# Tuning a minibinder against a bacterial phosphotyrosine phosphatase

A phenylalanine on a surface loop marks the middle of this site, with small polar residues to one side and a patch of leucines and acidic side chains to the other. It belongs to the target, a bacterial phosphotyrosine protein phosphatase I domain-containing protein. All structures and effects here came from computational prediction, so real binding may differ.

Target sequence: MNLLAEKHPRRVLVICTGNSCRSQMAQGLINHDLHNMWVAESAGVIASGVNPRAIQVLTELGIDITHHTSKTIDAVIDQPFDLVVTVCDYAKQVCPVFPRAEATYHMPFTDPVFATDLPDDLALPAFREVRDQIRQQLIPFLRDHPQNK

Starting binder: MTEEEIDRLVAEMKAEAARVLREHPDLDEQEELVWQIYQRFRERAGDDVLALYRLEILIDRVSYIIEKQRKGDHALLAYFLQ

Modelled complex:
């Protein structure tokens, strides 16, 4: 008798420089939109704290990342990832080898952290634009990524 | 680098970028010039992770300002030049 085993979701690591905005939003979006296909984790070259506006703009979509932590690549270096995505040029430059990853891809996005010191009416549009760019570009890329090679 | 040295480096790049945004009306030229400024400042930062991060934040802000100008939105430019 052959029961269908529940598919094991693949693991993806998203890396940016600070692990505060882009990679945090990407982690939340992937785990929400692609929960049956991917389990996402994020890390940075440095750990600069999860930006409250990243939390806020994902909350607008019904996505809760209040439990996310900001952490460096060293905190996740021993975890098995099937795919690694760098989302800033510096992360691409310094990304270590992850031996179980099929590939490392580069998909850069503007870092909305530049807007942190701005009033909400200037800052939130920047965070929303980057959130939407990630959702429009990274989510379909992962959804369409081949499961068998 | 010390925090004070990083602050001065970032302030110097900001001043050069602001001059480009103020003095060059062609947005494609602005984008090319600010990118050249950013590359020079990256070389000065060397391997200092915090300096490189702060320069990346600044070029991202400047690039976003140029993008908004292409769409006729000048609010962020006015804020940046003050």

The 82-residue binder began with helix 3 running from the target's Tyr90, past Thr17 and that phenylalanine, Phe114, to Glu129. Helix 4 covered the target's Leu118, Pro119 and Leu122. Each mutant was compared with the template, meaning the best design up to that point. Changes always refer to binder residues.

## The Asp121 edge and the middle of helix 3

Ala75Arg, in helix 4, increased predicted affinity. Alanine had only grazed the target's Leu122, whereas arginine lay against it and formed a salt bridge with Asp121. A long aliphatic stem with a charged tip suits a leucine next to an acid, which probably explains the gain. The binder's Arg61 lost its salt bridge to the target's Asp117, but the mutant still became the template.

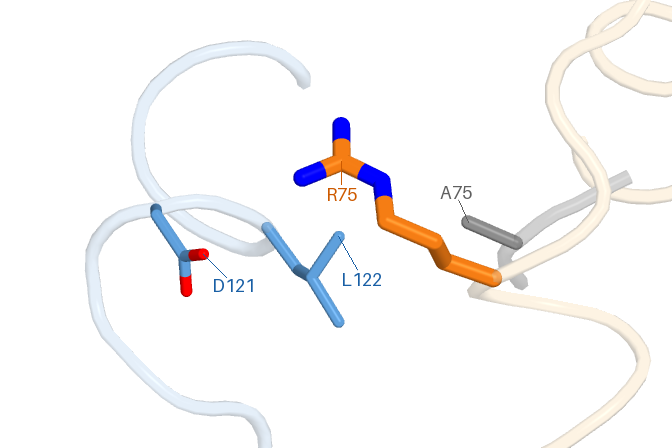
Ala75Arg beside Asp121 and Leu122, with the old side chain in gray, the new one in orange and target residues in blue. In every panel, a dashed line is a polar contact in that particular model; only those that persist from model to model count as bonds in the text.

With Asp60Glu, in helix 3, predicted affinity decreased. Aspartate had rested on the target's Thr110 and hydrogen-bonded to the backbone of Asp111. Glutamate kept both interactions, but also pressed against Asp111 and brought its carboxylate near that residue's negative charge. Repulsion from the extra reach is a plausible cause, and Asp60 stayed.

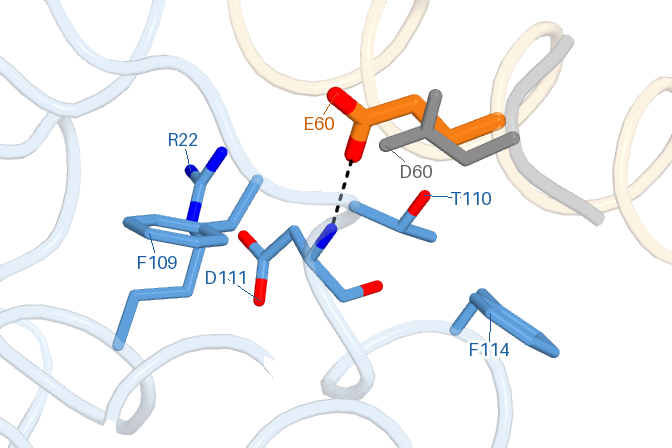
Asp60Glu with the target's Arg22, Thr110, Asp111 and Phe114.

Glu56Val, one turn earlier, decreased predicted affinity sharply. Glutamate had hydrogen-bonded to the target's Thr17 in the starting model, though in this template it only brushed Thr17, Arg22, Cys88 and Asp89. Valine made no consistent contact. Such light contacts hardly explain the size of the loss, but a short hydrophobic group may be a poor match for this polar spot near Arg22. A hydrogen bond from the binder's Arg42 to Gln93 and the Arg61 bridge to Asp117 both returned without rescuing the mutant.

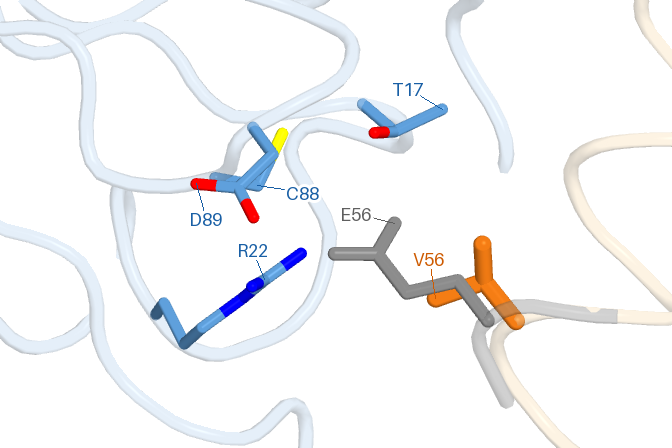
Glu56Val with the target's Thr17, Arg22, Cys88 and Asp89.

Back in helix 4, Arg75Lys lowered predicted affinity. Lysine still leaned on the target's Leu122 but missed Asp121, suggesting that arginine's longer reach and broader charged group mattered here. The binder's Arg61 regained its bridge to Asp117 and its Leu76 met Leu118, but these did not compensate, so Arg75 was kept.

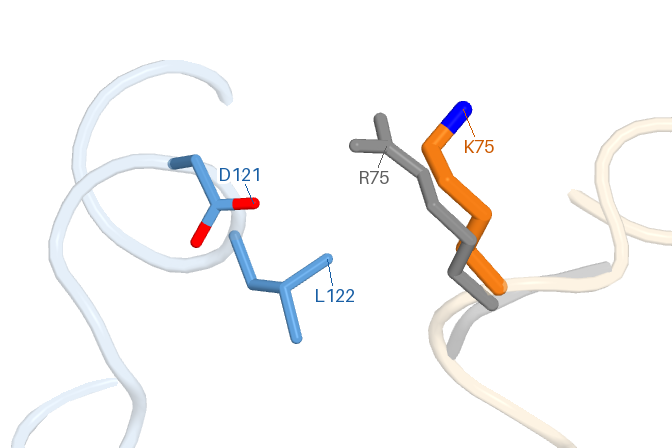
Arg75Lys beside the target's Asp121 and Leu122.

## Around Phe114 and Leu122

Predicted affinity increased with Arg61Tyr in helix 3. Both side chains lay against the target's Phe114, so the contacts alone did not explain the gain. Arginine had already lost its salt bridge in this template, and a rigid aromatic ring may simply be a better partner for phenylalanine. The template now carried Ala75Arg + Arg61Tyr.

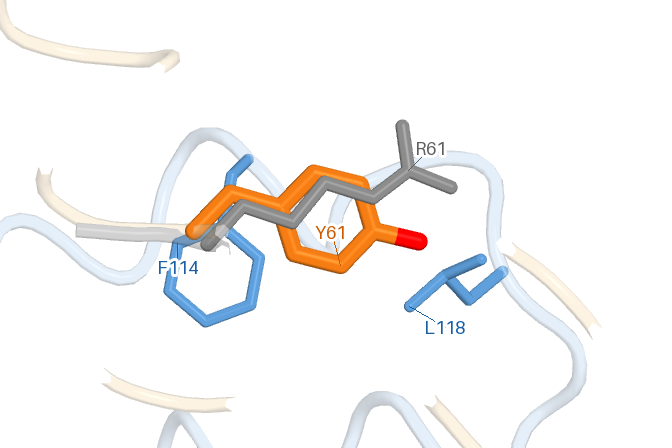
Arg61Tyr with the target's Phe114 and Leu118.

Tyr64Ile, a turn further along, caused a large decrease in predicted affinity. Tyrosine had spanned the target's Phe114, Ala126 and Glu129, hydrogen-bonding to the last. Isoleucine touched Thr110 and Phe114 but no longer reached the helix bearing Ala126 and Glu129. Hydrophobicity apparently could not replace the length and flat surface of the ring, and Tyr64 remained.

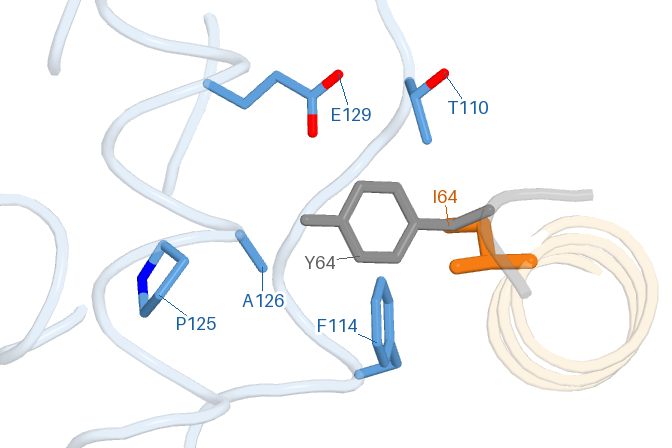
Tyr64Ile with the target's Thr110, Phe114, Ala126 and Glu129.

Leu76Val, in helix 4, left predicted affinity about the same and was not adopted. Leucine had sat against the target's Leu122, while the shorter valine only skimmed Leu118 and Leu122. The binder also lost the Tyr64 hydrogen bond to Glu129 and the Arg75 bridge to Asp121. That these losses cost so little warns against crediting too much to any one polar contact.

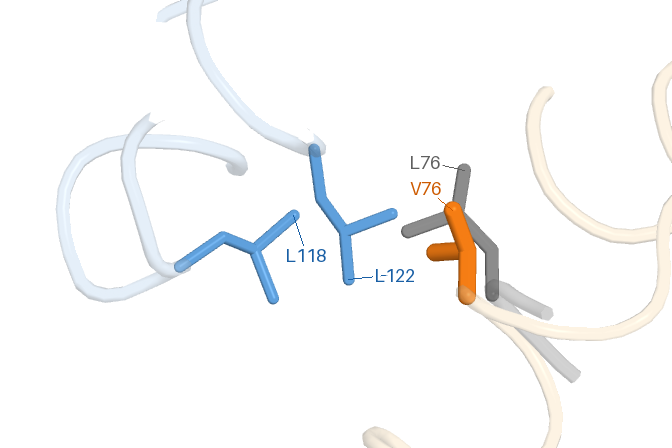
Leu76Val beside the target's Leu118 and Leu122.

For Asp60Lys, in helix 3, predicted affinity decreased steeply. A positive charge near the target's Asp111 might look attractive, but lysine formed no salt bridge, lost the backbone hydrogen bond and kept only a glancing contact with Thr110. The binder's Tyr53 gained a hydrogen bond to Asp111 while leaving Gly18. The likely lesson is that this position needs a group able to accept a hydrogen bond from the backbone, which lysine cannot do. Asp60 was retained.

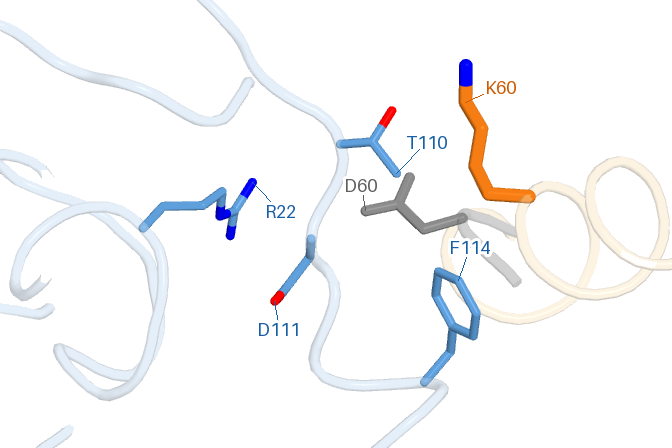
Asp60Lys with the target's Arg22, Thr110, Asp111 and Phe114.

## Along helix 3 and across to the leucine patch

Ser63Gly made no appreciable difference to predicted affinity. Neither residue at this helix 3 position had a lasting contact with the target. Glycine tends to weaken helices, so it had little to offer, and the serine stayed.

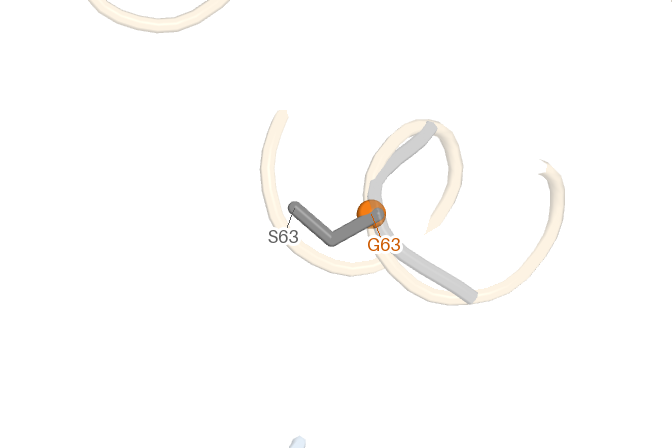
Ser63Gly, with no target residue close enough to be drawn.

Predicted affinity also held steady with Leu52Phe, near the start of helix 3. Leucine and phenylalanine both rested against the target's Tyr90, and the ring found no additional partner. Either hydrophobic shape seemed adequate, and the template kept leucine.

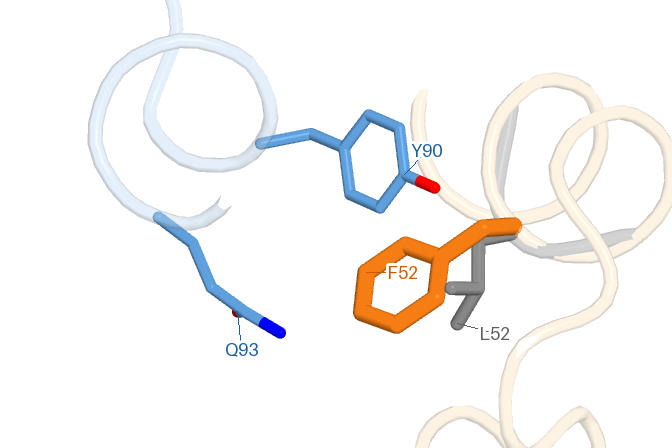
Leu52Phe with the target's Tyr90 and Gln93.

Leu76Tyr, in helix 4, increased predicted affinity. Where leucine had contacted only the target's Leu122, tyrosine covered Leu118 as well and hydrogen-bonded to the Leu122 backbone. Since shrinking to valine had been neutral, leucine was probably contributing little, leaving room for a larger ring with a polar tip to do more. The binder's Arg75 lost its bridge to Asp121, yet the mutant became the template, now Ala75Arg + Arg61Tyr + Leu76Tyr.

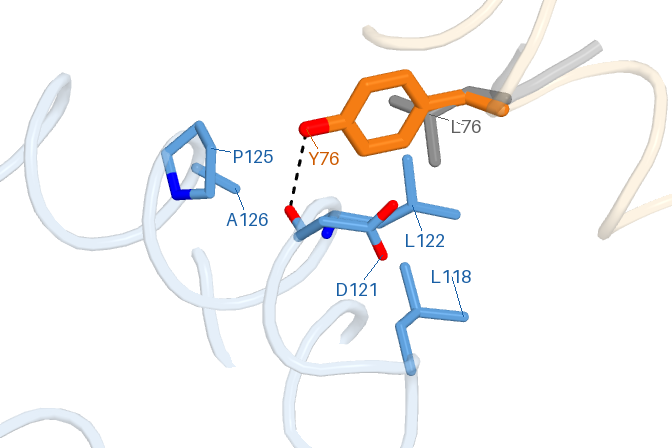
Leu76Tyr with the target's Leu118, Asp121, Leu122 and Pro125.

Lys71Arg, toward the end of helix 3, had essentially no effect on predicted affinity. Neither side chain engaged the target consistently, so exchanging one positive group for another offered nothing, and it was not carried forward.

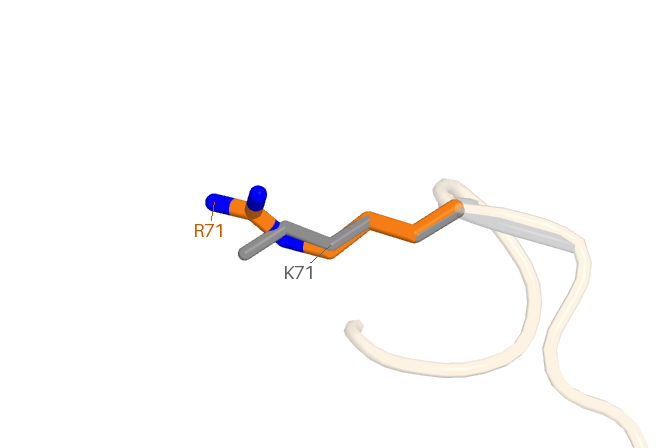
Lys71Arg, with no target residue near enough to be shown.

With Asp60Asn, predicted affinity was roughly unchanged. Asparagine kept the contact with the target's Thr110 and the hydrogen bond to the Asp111 backbone, and also nestled against Asp111. Elsewhere, the binder's Tyr53 gained a hydrogen bond to Ser48. Taken with glutamate and lysine, this suggested that position 60 depends more on a short hydrogen-bond acceptor than on negative charge. The template kept aspartate.

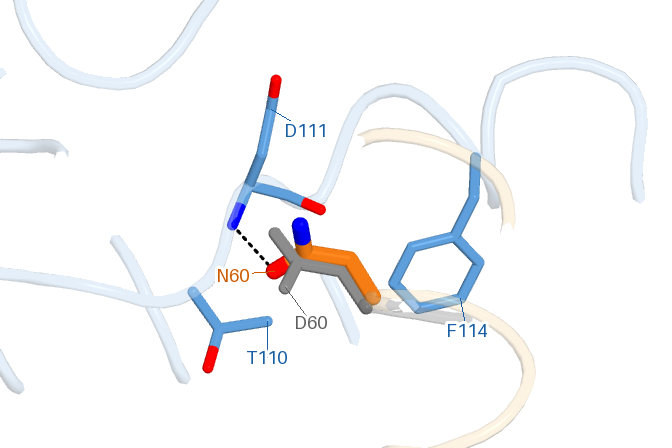
Asp60Asn with the target's Thr110, Asp111 and Phe114.

## Helix 2 and the Ile46 and Glu129 flanks

Gln36Glu, in helix 2, left predicted affinity where it was. Neither residue made a steady contact with the target, so the added negative charge had no evident partner. The change was dropped.

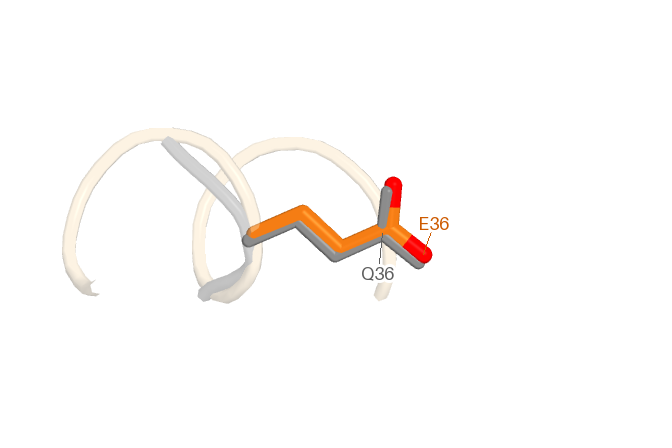
Gln36Glu, with no target residue within drawing range.

Leu50Lys, early in helix 3, was likewise neutral for predicted affinity and was not kept. Leucine had just grazed the target's Ile46, and lysine lost even that. So marginal a hydrophobic contact appeared to be dispensable.

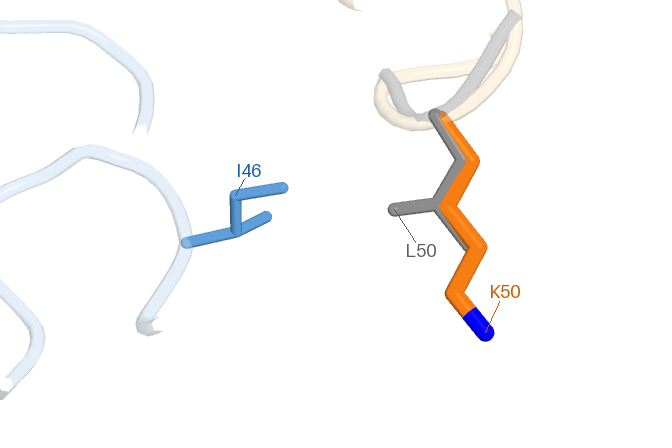
Leu50Lys near the target's Ile46.

Tyr64Gln brought a large decrease in predicted affinity. Like isoleucine, glutamine settled on the target's Thr110 and Phe114, giving up Ala126 and Glu129 along with the hydrogen bond. The binder's Arg75 recovered its bridge to Asp121, to no avail. With both a hydrophobic and a polar replacement falling short, the ring's reach across this gap looked like the important feature, and Tyr64 stayed.

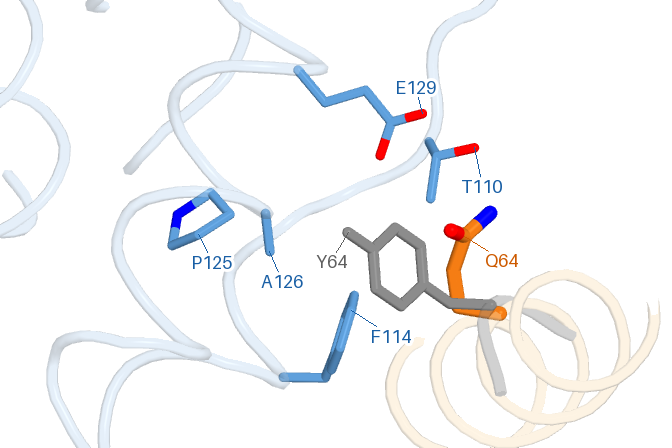
Tyr64Gln with the target's Thr110, Phe114, Ala126 and Glu129.

Leu50Val produced no clear shift in predicted affinity. Valine lost the faint contact with the target's Ile46, while the binder's Tyr53 picked up a hydrogen bond to Asp111. As with lysine, the position seemed tolerant, and the template was unchanged.

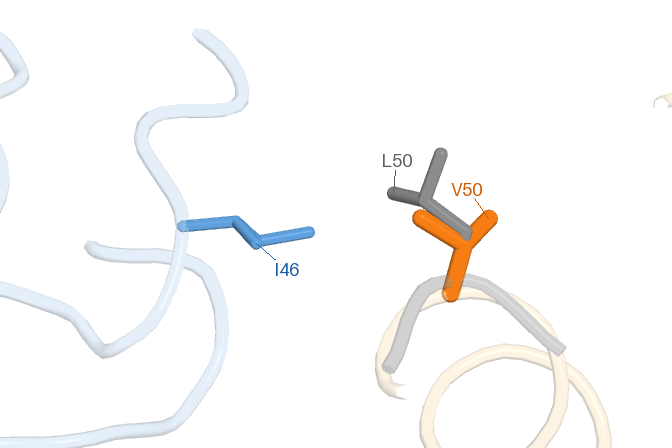
Leu50Val near the target's Ile46.

## The interface as a whole

The best design carried Arg61Tyr + Ala75Arg + Leu76Tyr. Its predicted affinity was far higher than that of the start, and its interface was modelled with confidence.

Final binder: MTEEEIDRLVAEMKAEAARVLREHPDLDEQEELVWQIYQRFRERAGDDVLALYRLEILIDYVSYIIEKQRKGDHRYLAYFLQ

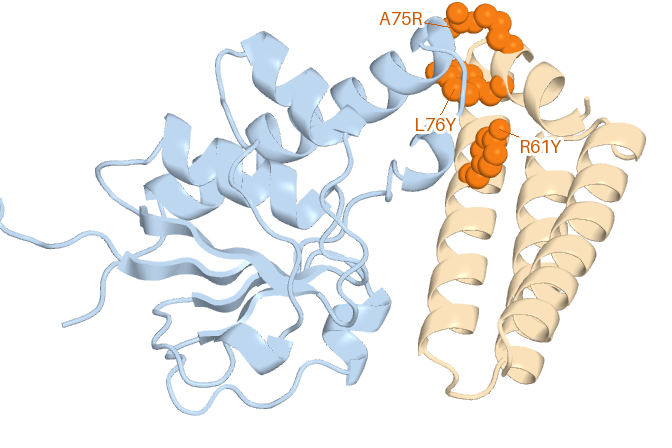
The final complex, with the target in pale blue, the binder in pale orange and side chains that differ from the start as orange spheres.

The predictions favored aromatic side chains over the stretch from the target's Phe114 to Glu129. That meant tyrosine at binder position 61 against Phe114, at 64 reaching Ala126 and Glu129, and at 76 covering Leu118 and Leu122. Arginine was preferred to alanine or lysine at 75, although only its contact with Leu122 survived in the final model.

In the polar part of the site, they favored glutamate over valine at binder position 56, by the target's Thr17, and a short acceptor, aspartate or asparagine, at 60 for the Asp111 backbone. Leucine or phenylalanine served at 52 against Tyr90. The binder's Val49, Tyr53, Ile57, Lys68 and Tyr79 also lined the interface but were never varied, while positions 36, 50, 63 and 71 tolerated the changes tried.

The things to avoid, by these predictions, were a smaller non-aromatic residue at 64, a short hydrophobic one at 56, and a longer charged side chain of either sign at 60.